The starting design was a 113-residue nanobody set against a mostly helical surface of an AraC family helix-turn-helix regulatory protein from Gammaproteobacteria. All structures and shifts in binding were computed, not measured.

Target sequence: MPPYIDEITDLVRKQIAYLLHQGEPTIEQLAERLNYSRRTLQRRLTEAGTNFRKELNIVRYELAKSYLKDPRLQIVEIALLLGYAEHSPFTRAYKEWSGKTPQQAREEMNN

Starting binder: DVQLQASGGGSVQAGGSLRLSCVASQNVSDFFELGWYRQVPGSQRERVALIEGQTISYAGSVEGRFTISRDNAKNSIYLQMNNLKPEDSAVYYCRAIRLLTYWGQGTQVTVSS

Here is the predicted structure of the unmutated complex.
């Protein structure tokens, strides 16, 4: 079985999930939490074939799917929980990730 | 946990075709990214084809010859490989990203001249 290509992404995703409780994370905040310089973190992510924005979106998508299962959360509230200032950027991103709007996805979950 | 099972490799002559399959233990529609990588002994794995959300991309060396696709009903992704060349010989791995990154076990493709 092939090993993980890069353990850094697992660590990064965990820390991004934590930082999202406090708003939209920055790469500077992430680097500080991981005890890396910004340059080192960027290099490690590039070597792993990824970047900060991609890793943020991986975590956002996973959390979005979880939040959409809770009918008590409005779409705008989910956007805020994922670090968006407004719901329209979230709707656009979710559609790019999944092919459907958050509302459409919620409706399919409730069927 | 996610398991990925790759299959469909084999030996073919140059110009031939193969279709690789990768079956996931979870709905493939749930992954942020799905793809195929390949590796020749002594080299790093290289990207062959990706599905990232609604976007499909290919390595330049395979574009026009390989097609990645997804079948949500069968929890599978595929790599159709046409007009195979000896330089396509490698172990092919499927990869899936959700919160973690998952790899299949690999399937050998050998293309003889």
């Amino acid at each position: 079985m092939p090993p993980y290509i890069d353990e850094i992404t697992d660590l990064v995703r965990k820390q991004i999930a934590y930082l999202l409780h406090q708003g939209e994370p920055t790469i500077e905040q992430l680097a500080e939490r991981l005890n890396y310089s910004r340059r080192t973190l960027q290099r490690r992510l590039t070597e792993a074939g990824t970047n900060f924005r991609k890793e943020l979106n991986i975590v956002r998508y996973e959390l979005a799917k979880s939040y959409l299962k809770d009918p008590r959360l409005q779409i705008v509230e989910i956007a805020l929980l994922l670090g968006y200032a407004e719901h329209s950027p979230f709707t656009r991103a979710y559609k790019e990730w999944s092919g459907k709007t958050p509302q459409q996805a919620r409706e399919e979950m409730n069927n | 946990d996610v398991q990925l099972q790759a299959s469909g490799g084999g030996s073919v002559q140059a110009g031939g075709s193969l279709r690789l399959s990768c079956v996931a233990s979870q709905n493939v529609s749930d992954f942020f990214e799905l793809g195929w990588y390949r590796q020749v002994p002594g080299s790093q794995r290289e990207r062959v084809a990706l599905i990232e959300g609604q976007t499909i991309s290919y390595a330049g060396s395979v574009e026009g010859r390989f097609t990645i696709s997804r079948d949500n009903a069968k929890n599978s992704i595929y790599l159709q490989m046409n007009n195979l060349k000896p330089e396509d010989s490698a172990v092919y791995y499927c990869r899936a990203i959700r919160l973690l990154t998952y790899w299949g076990q690999g399937t050998q493709v050998t293309v003889s001249s």

Numbering runs sequentially along each chain, without an antibody scheme. The binder's CDR1 laid Phe32 against target Lys54, Asn57, Ile58, Tyr61 and Trp97, while its Glu33 paired with target Lys54. CDR2 hydrogen-bonded to target Glu96, and CDR3 reached target Arg13, Ile58, Val59 and Glu62. Each step changed the incumbent, the best binder so far.

## Step 1: Gly53 and Ile97

Proline went in place of Gly53, which grazed target Glu96 and Trp97, and phenylalanine in place of Ile97, which rested on target Ile58. This binder was predicted to stick far worse than the incumbent. No reliable pose emerged, leaving the cause unclear.

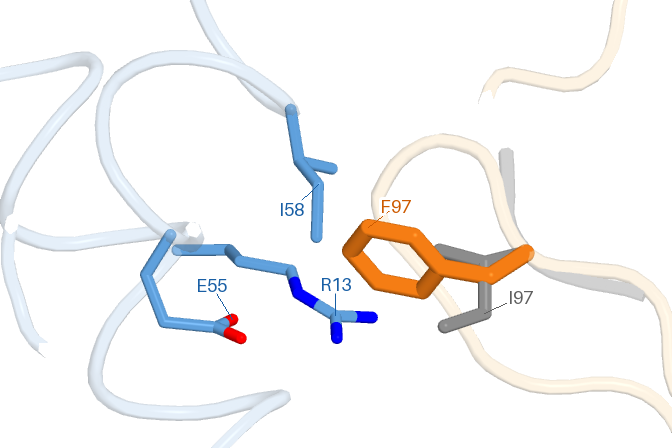
Phenylalanine (orange) in place of Ile97 (gray), overlaid on the earlier pose, with target Arg13, Glu55 and Ile58 (blue). In every panel, a dashed line is a polar contact in that particular model; some don't hold up in repeat predictions, and the text doesn't count them.

## Step 2: Phe32, Arg98 and Leu99

Tyrosine went in place of Phe32, lysine in place of Arg98, which salt-bridged target Glu62, and valine in place of Leu99, which met target Arg13 and Val59. The modelled grip was far less firm. Tyrosine kept phenylalanine's contacts, but lysine lost the bridge and valine traded target Val59 for Glu62. Either CDR3 loss may have contributed.

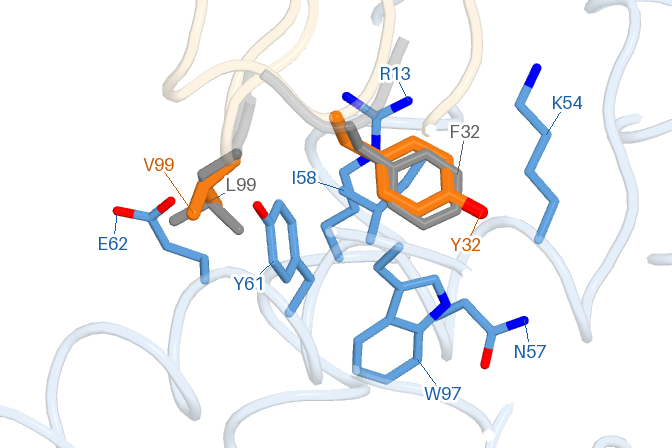
Tyrosine in place of Phe32 and valine in place of Leu99, with target Arg13, Tyr61 and Glu62.

## Step 3: Phe31 and Gln54

Leucine went in place of Phe31, which brushed target Tyr61, and threonine in place of Gln54, which touched target Gly99 and bonded backbone to backbone with target Glu96. Predicted binding deteriorated. Threonine kept the bond but no longer reached target Gly99. Salt bridges also rearranged elsewhere, obscuring the cause.

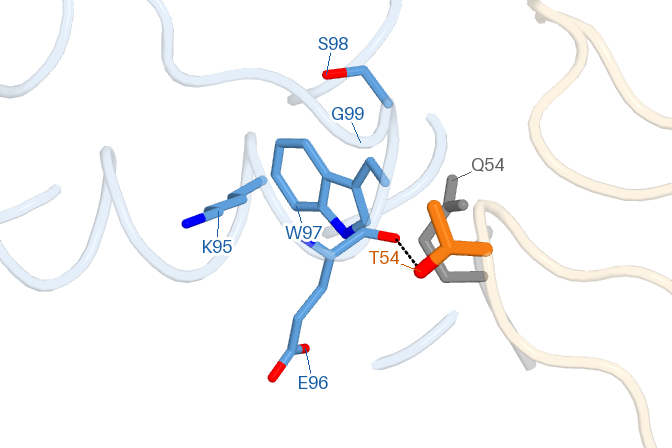
Threonine in place of Gln54, with target Glu96 and Gly99.

## Step 4: Phe32 and Thr55

Threonine went in place of the broadly packed Phe32, and asparagine in place of Thr55, a hydrogen-bond partner of target Glu96. The computed interface became weaker. The pose shifted, threonine reached only target Ile58 and Tyr61, and CDR2 lost its bonds to target Glu96. Losing either the ring or those bonds could explain it.

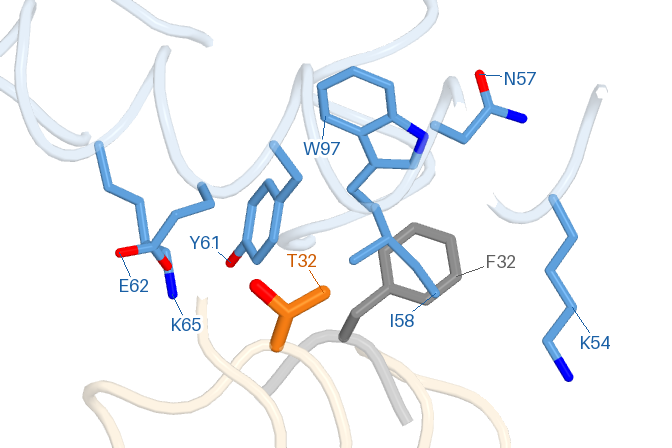
Threonine in place of Phe32, with target Ile58, Tyr61 and Trp97.

## Step 5: Asp30 and Phe32

Serine went in place of Asp30, whose backbone bonded to target Lys65, and tyrosine in place of Phe32. Predicted affinity was compromised. The backbone bond survived, while the ring lost touch with target Lys54. Removing a negative charge near target Lys65 may also have mattered.

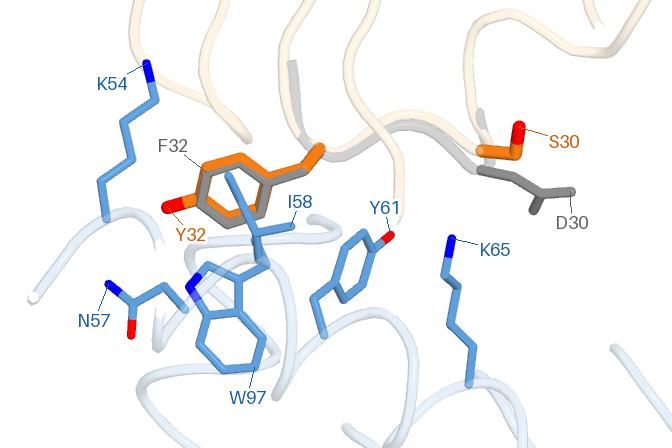
Serine in place of Asp30 and tyrosine in place of Phe32, with target Lys54, Tyr61 and Lys65.

## Step 6: Asp30 and Arg95

Valine went in place of Asp30, beside target Lys65, and methionine in place of CDR3's Arg95, near the likewise positive target Lys54. The resulting binder was expected to stick far worse. Valine kept the backbone bond and methionine made no lasting contact. The contacts explained little, though the missing aspartate charge was again a suspect.

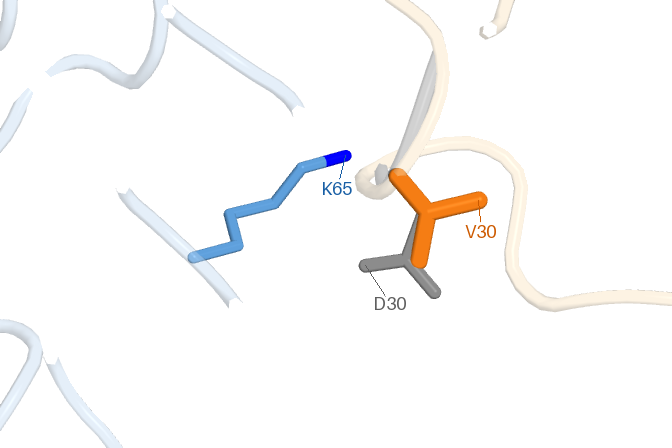
Valine in place of Asp30, with target Lys65.

## Step 7: Ser29 and Phe32

Histidine went in place of Ser29, which skimmed target Tyr61, and tyrosine in place of Phe32. The modelled grip was about as firm, and the incumbent stayed. Histidine found no steady partner and tyrosine retained the ring's contacts, suggesting that the extra hydroxyl could be tolerated.

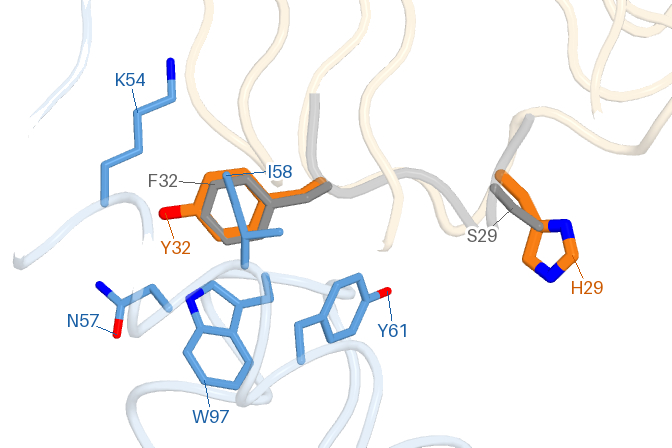
Histidine in place of Ser29 and tyrosine in place of Phe32, with target Ile58, Tyr61 and Trp97.

## Step 8: Phe31 and Leu100

Alanine went in place of Phe31, lightly touching target Tyr61, and serine in place of Leu100, lightly touching target Asp10 and Arg13. Predicted binding improved, and both changes were carried forward.

The new residues remained peripheral. However, binder Asp30 gained a backbone bond to target Tyr61 and a salt bridge to target Lys65, and binder Glu52 paired with target Lys54, while binder Arg98 let go of target Glu62. Trimming two little-used hydrophobic groups may have let the loops settle. The same new bridges had appeared without benefit in steps 3 and 7, so they were probably not the whole reason.

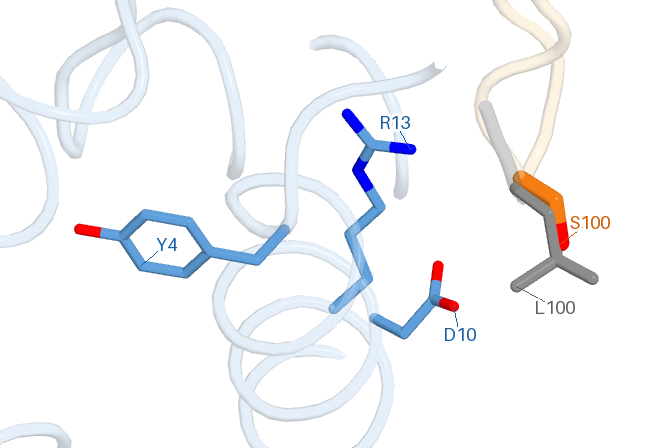
Serine in place of Leu100, with target Tyr4, Asp10 and Arg13.

## Step 9: Ala31, Gly53 and Leu99

Serine went in place of Ala31, arginine in place of Gly53 and glycine in place of Leu99. The first two old residues hardly met the target, while the leucine now lay on target Glu62. The computed interface became far weaker. Without a trustworthy pose, no single change could be blamed.

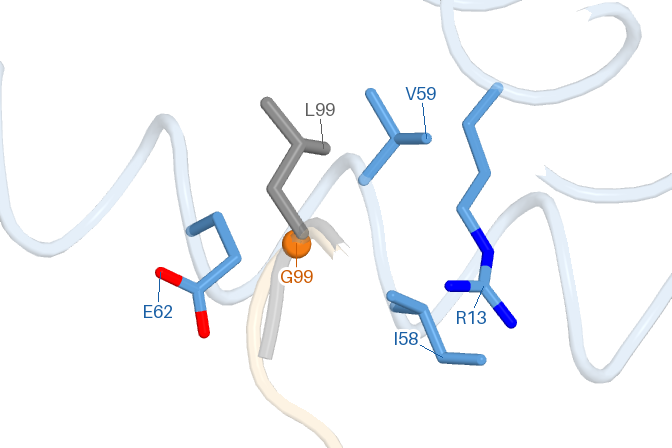
Glycine in place of Leu99, overlaid on the earlier pose, with target Arg13, Val59 and Glu62.

## Step 10: Ala31, Gly53 and Leu99 again

At the same sites, glycine went in place of Ala31, aspartate in place of Gly53 and isoleucine in place of Leu99. Predicted affinity was severely compromised. The pose was again uncertain. Charge at binder position 53, common to both steps, may have suited the neighbouring target Trp97 poorly.

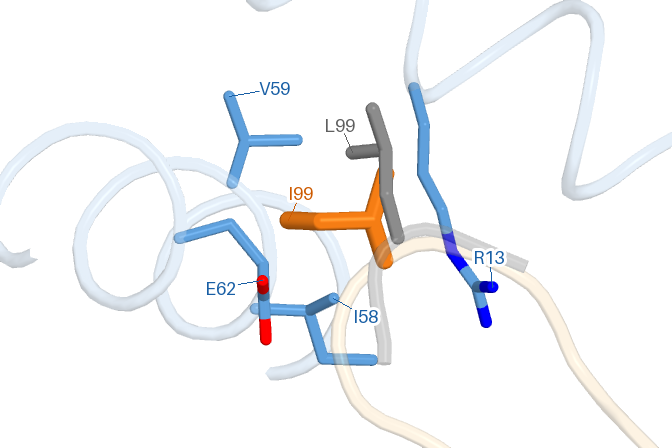
Isoleucine in place of Leu99, overlaid on the earlier pose, with target Arg13, Val59 and Glu62.

## Step 11: Gly53 and Leu99

Phenylalanine went in place of both Gly53, near target Glu96 and Trp97, and Leu99, on target Glu62. This binder was predicted to stick better and became the incumbent.

Binder Phe53 lay against target Tyr61 and Trp97, taking over the latter from binder Phe32. Binder Phe99 kept the backbone bond to target Arg13 and spread across target Arg13, Lys14, Val59 and Glu62. Both rings plausibly buried more surface, though their contributions could not be separated.

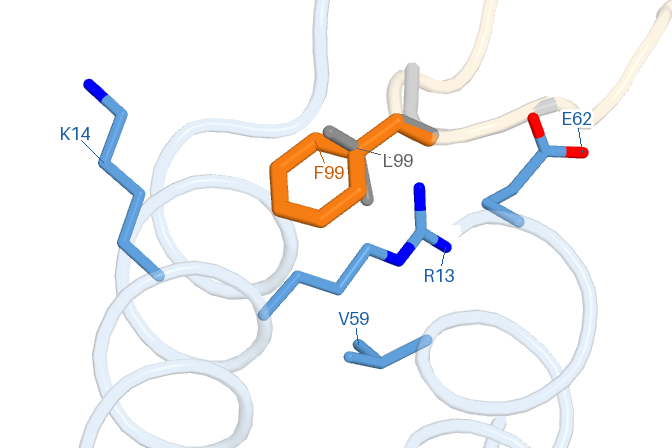
Phenylalanine in place of Leu99, with target Arg13, Lys14, Val59 and Glu62.

## Step 12: Arg95, Phe99 and Ser100

Histidine went in place of Arg95, near target Lys54, methionine in place of the newly packed Phe99, and threonine in place of Ser100, which skirted target Asp10 and Arg13. The modelled grip was firmer, and all three changes were kept.

Methionine nestled against target Val59, Glu62 and Leu63, and binder Arg98 returned to target Glu62. Histidine made no steady contact, threonine stayed marginal, and binder Glu52 lost its bridge. A flexible side chain fitting the helix, less repulsion from target Lys54, or both may have helped.

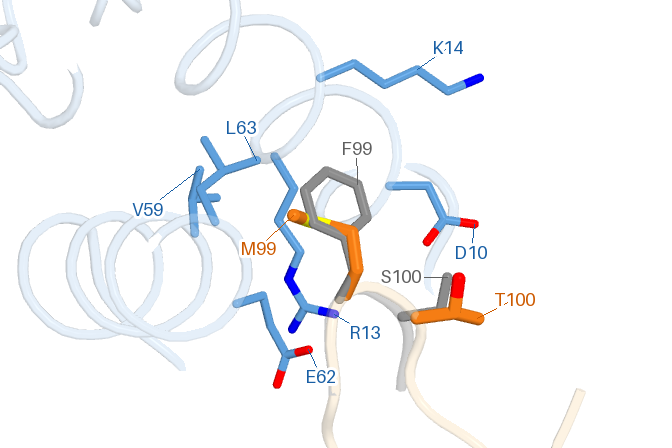
Methionine in place of Phe99 and threonine in place of Ser100, with target Arg13, Val59, Glu62 and Leu63.

## Step 13: Phe32 and Phe53

Leucine went in place of Phe32, on target Lys54, Asn57, Ile58 and Tyr61, and tyrosine in place of Phe53, on target Tyr61 and Trp97. The computed interface became much weaker. Leucine gained target Trp97 but lost Lys54 and Asn57, while tyrosine left target Tyr61 and hydrogen-bonded to target Asn57. That bond apparently could not repay the disturbed aromatic packing.

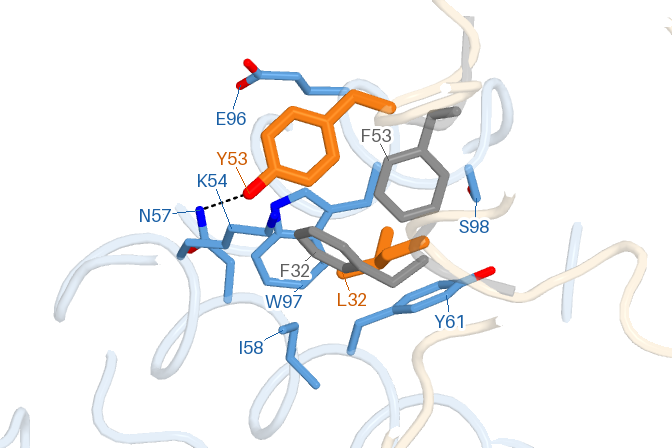
Leucine in place of Phe32 and tyrosine in place of Phe53, with target Asn57, Tyr61 and Trp97.

## Step 14: Asp30 and Arg98

Arginine went in place of Asp30, which held target Tyr61 and Lys65, and threonine in place of Arg98, which leaned on target Glu62. Predicted affinity fell sharply. Position 30 kept only its backbone bond to target Lys65, and threonine scarcely reached the target. Reversing the charge beside a lysine and shortening residue 98 were both plausible costs.

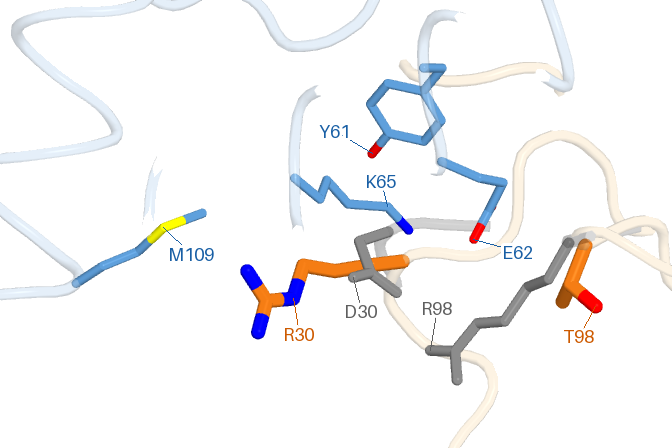
Arginine in place of Asp30 and threonine in place of Arg98, with target Tyr61, Glu62 and Lys65.

## Step 15: Arg98 and Met99

Serine went in place of Arg98, on target Glu62, and leucine in place of Met99, on target Val59, Glu62 and Leu63. This binder was expected to stick far worse. Serine made only glancing contact and leucine missed target Leu63, suggesting that reach along this helix mattered.

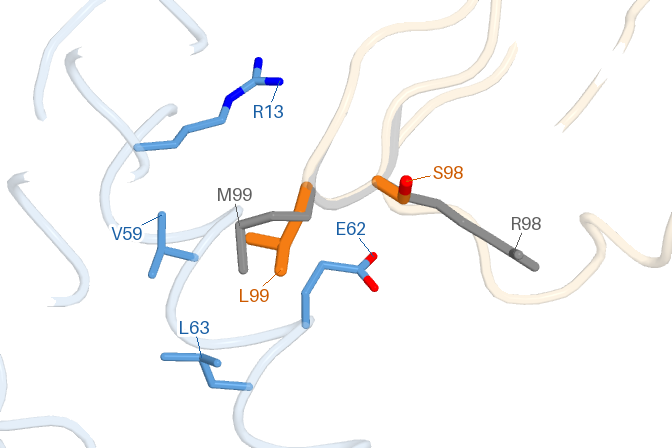
Serine in place of Arg98 and leucine in place of Met99, with target Val59, Glu62 and Leu63.

## Step 16: Phe32 and Met99

Tyrosine went in place of Phe32 and glycine in place of Met99, both packed along the target helix around Tyr61. Predicted binding deteriorated. Tyrosine preserved the ring's contacts, but glycine offered only backbone bonds to target Arg13 and Glu62, and binder Arg98 slipped off the latter. Lost CDR3 packing was the likelier cause.

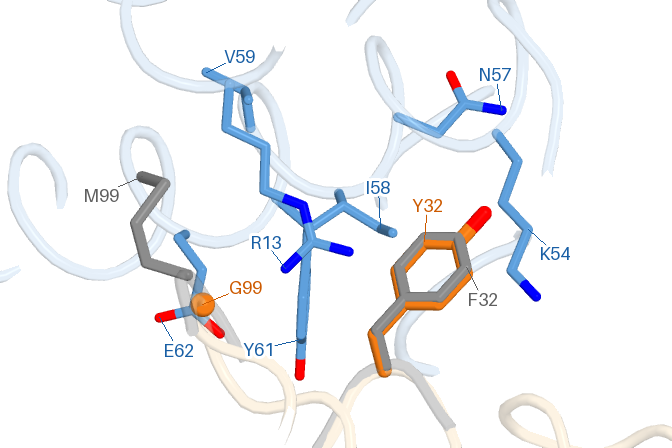
Tyrosine in place of Phe32 and glycine in place of Met99, with target Arg13, Val59, Tyr61 and Glu62.

## What the predictions favored

The best design came from step 12, with a confidently modelled interface and far better predicted binding than the start.

Final binder: DVQLQASGGGSVQAGGSLRLSCVASQNVSDAFELGWYRQVPGSQRERVALIEFQTISYAGSVEGRFTISRDNAKNSIYLQMNNLKPEDSAVYYCHAIRMTTYWGQGTQVTVSS

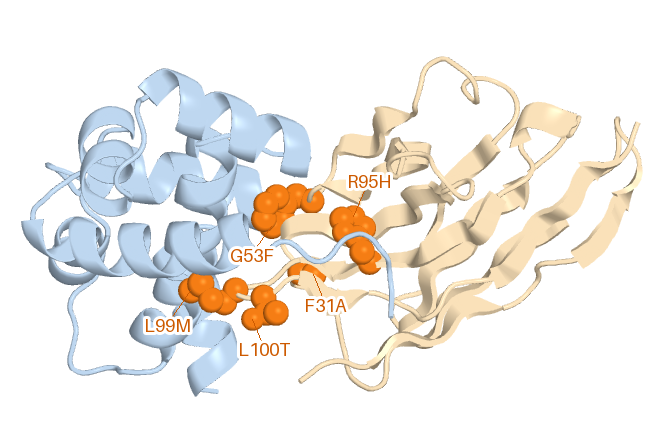
The final complex, with the target pale blue, the binder pale orange and side chains differing from the start as orange spheres.

The predictions favored phenylalanines at binder positions 32 and 53, together covering the target's Ile58, Tyr61 and Trp97, and a large hydrophobic residue at 99, with methionine in the best design. They also favored aspartate at 30 facing target Lys65 and a long arginine at 98 against target Glu62. Small residues at 31 and 100 and histidine at 95 accompanied gains. Since changes always came in groups, each preference remained an inference.

Further support came from binder Glu33 on target Lys54, binder Ile97 on target Ile58, and hydrogen bonds from binder Thr101 and the Met99 backbone to target Arg13. Framework Arg45, Tyr93 and Trp103 held the target's N-terminal loop.

The predictions argued against removing the ring at binder position 32, dropping the negative charge at 30, shortening 98, placing proline or a charge at 53, and using glycine or a beta-branched residue at 99.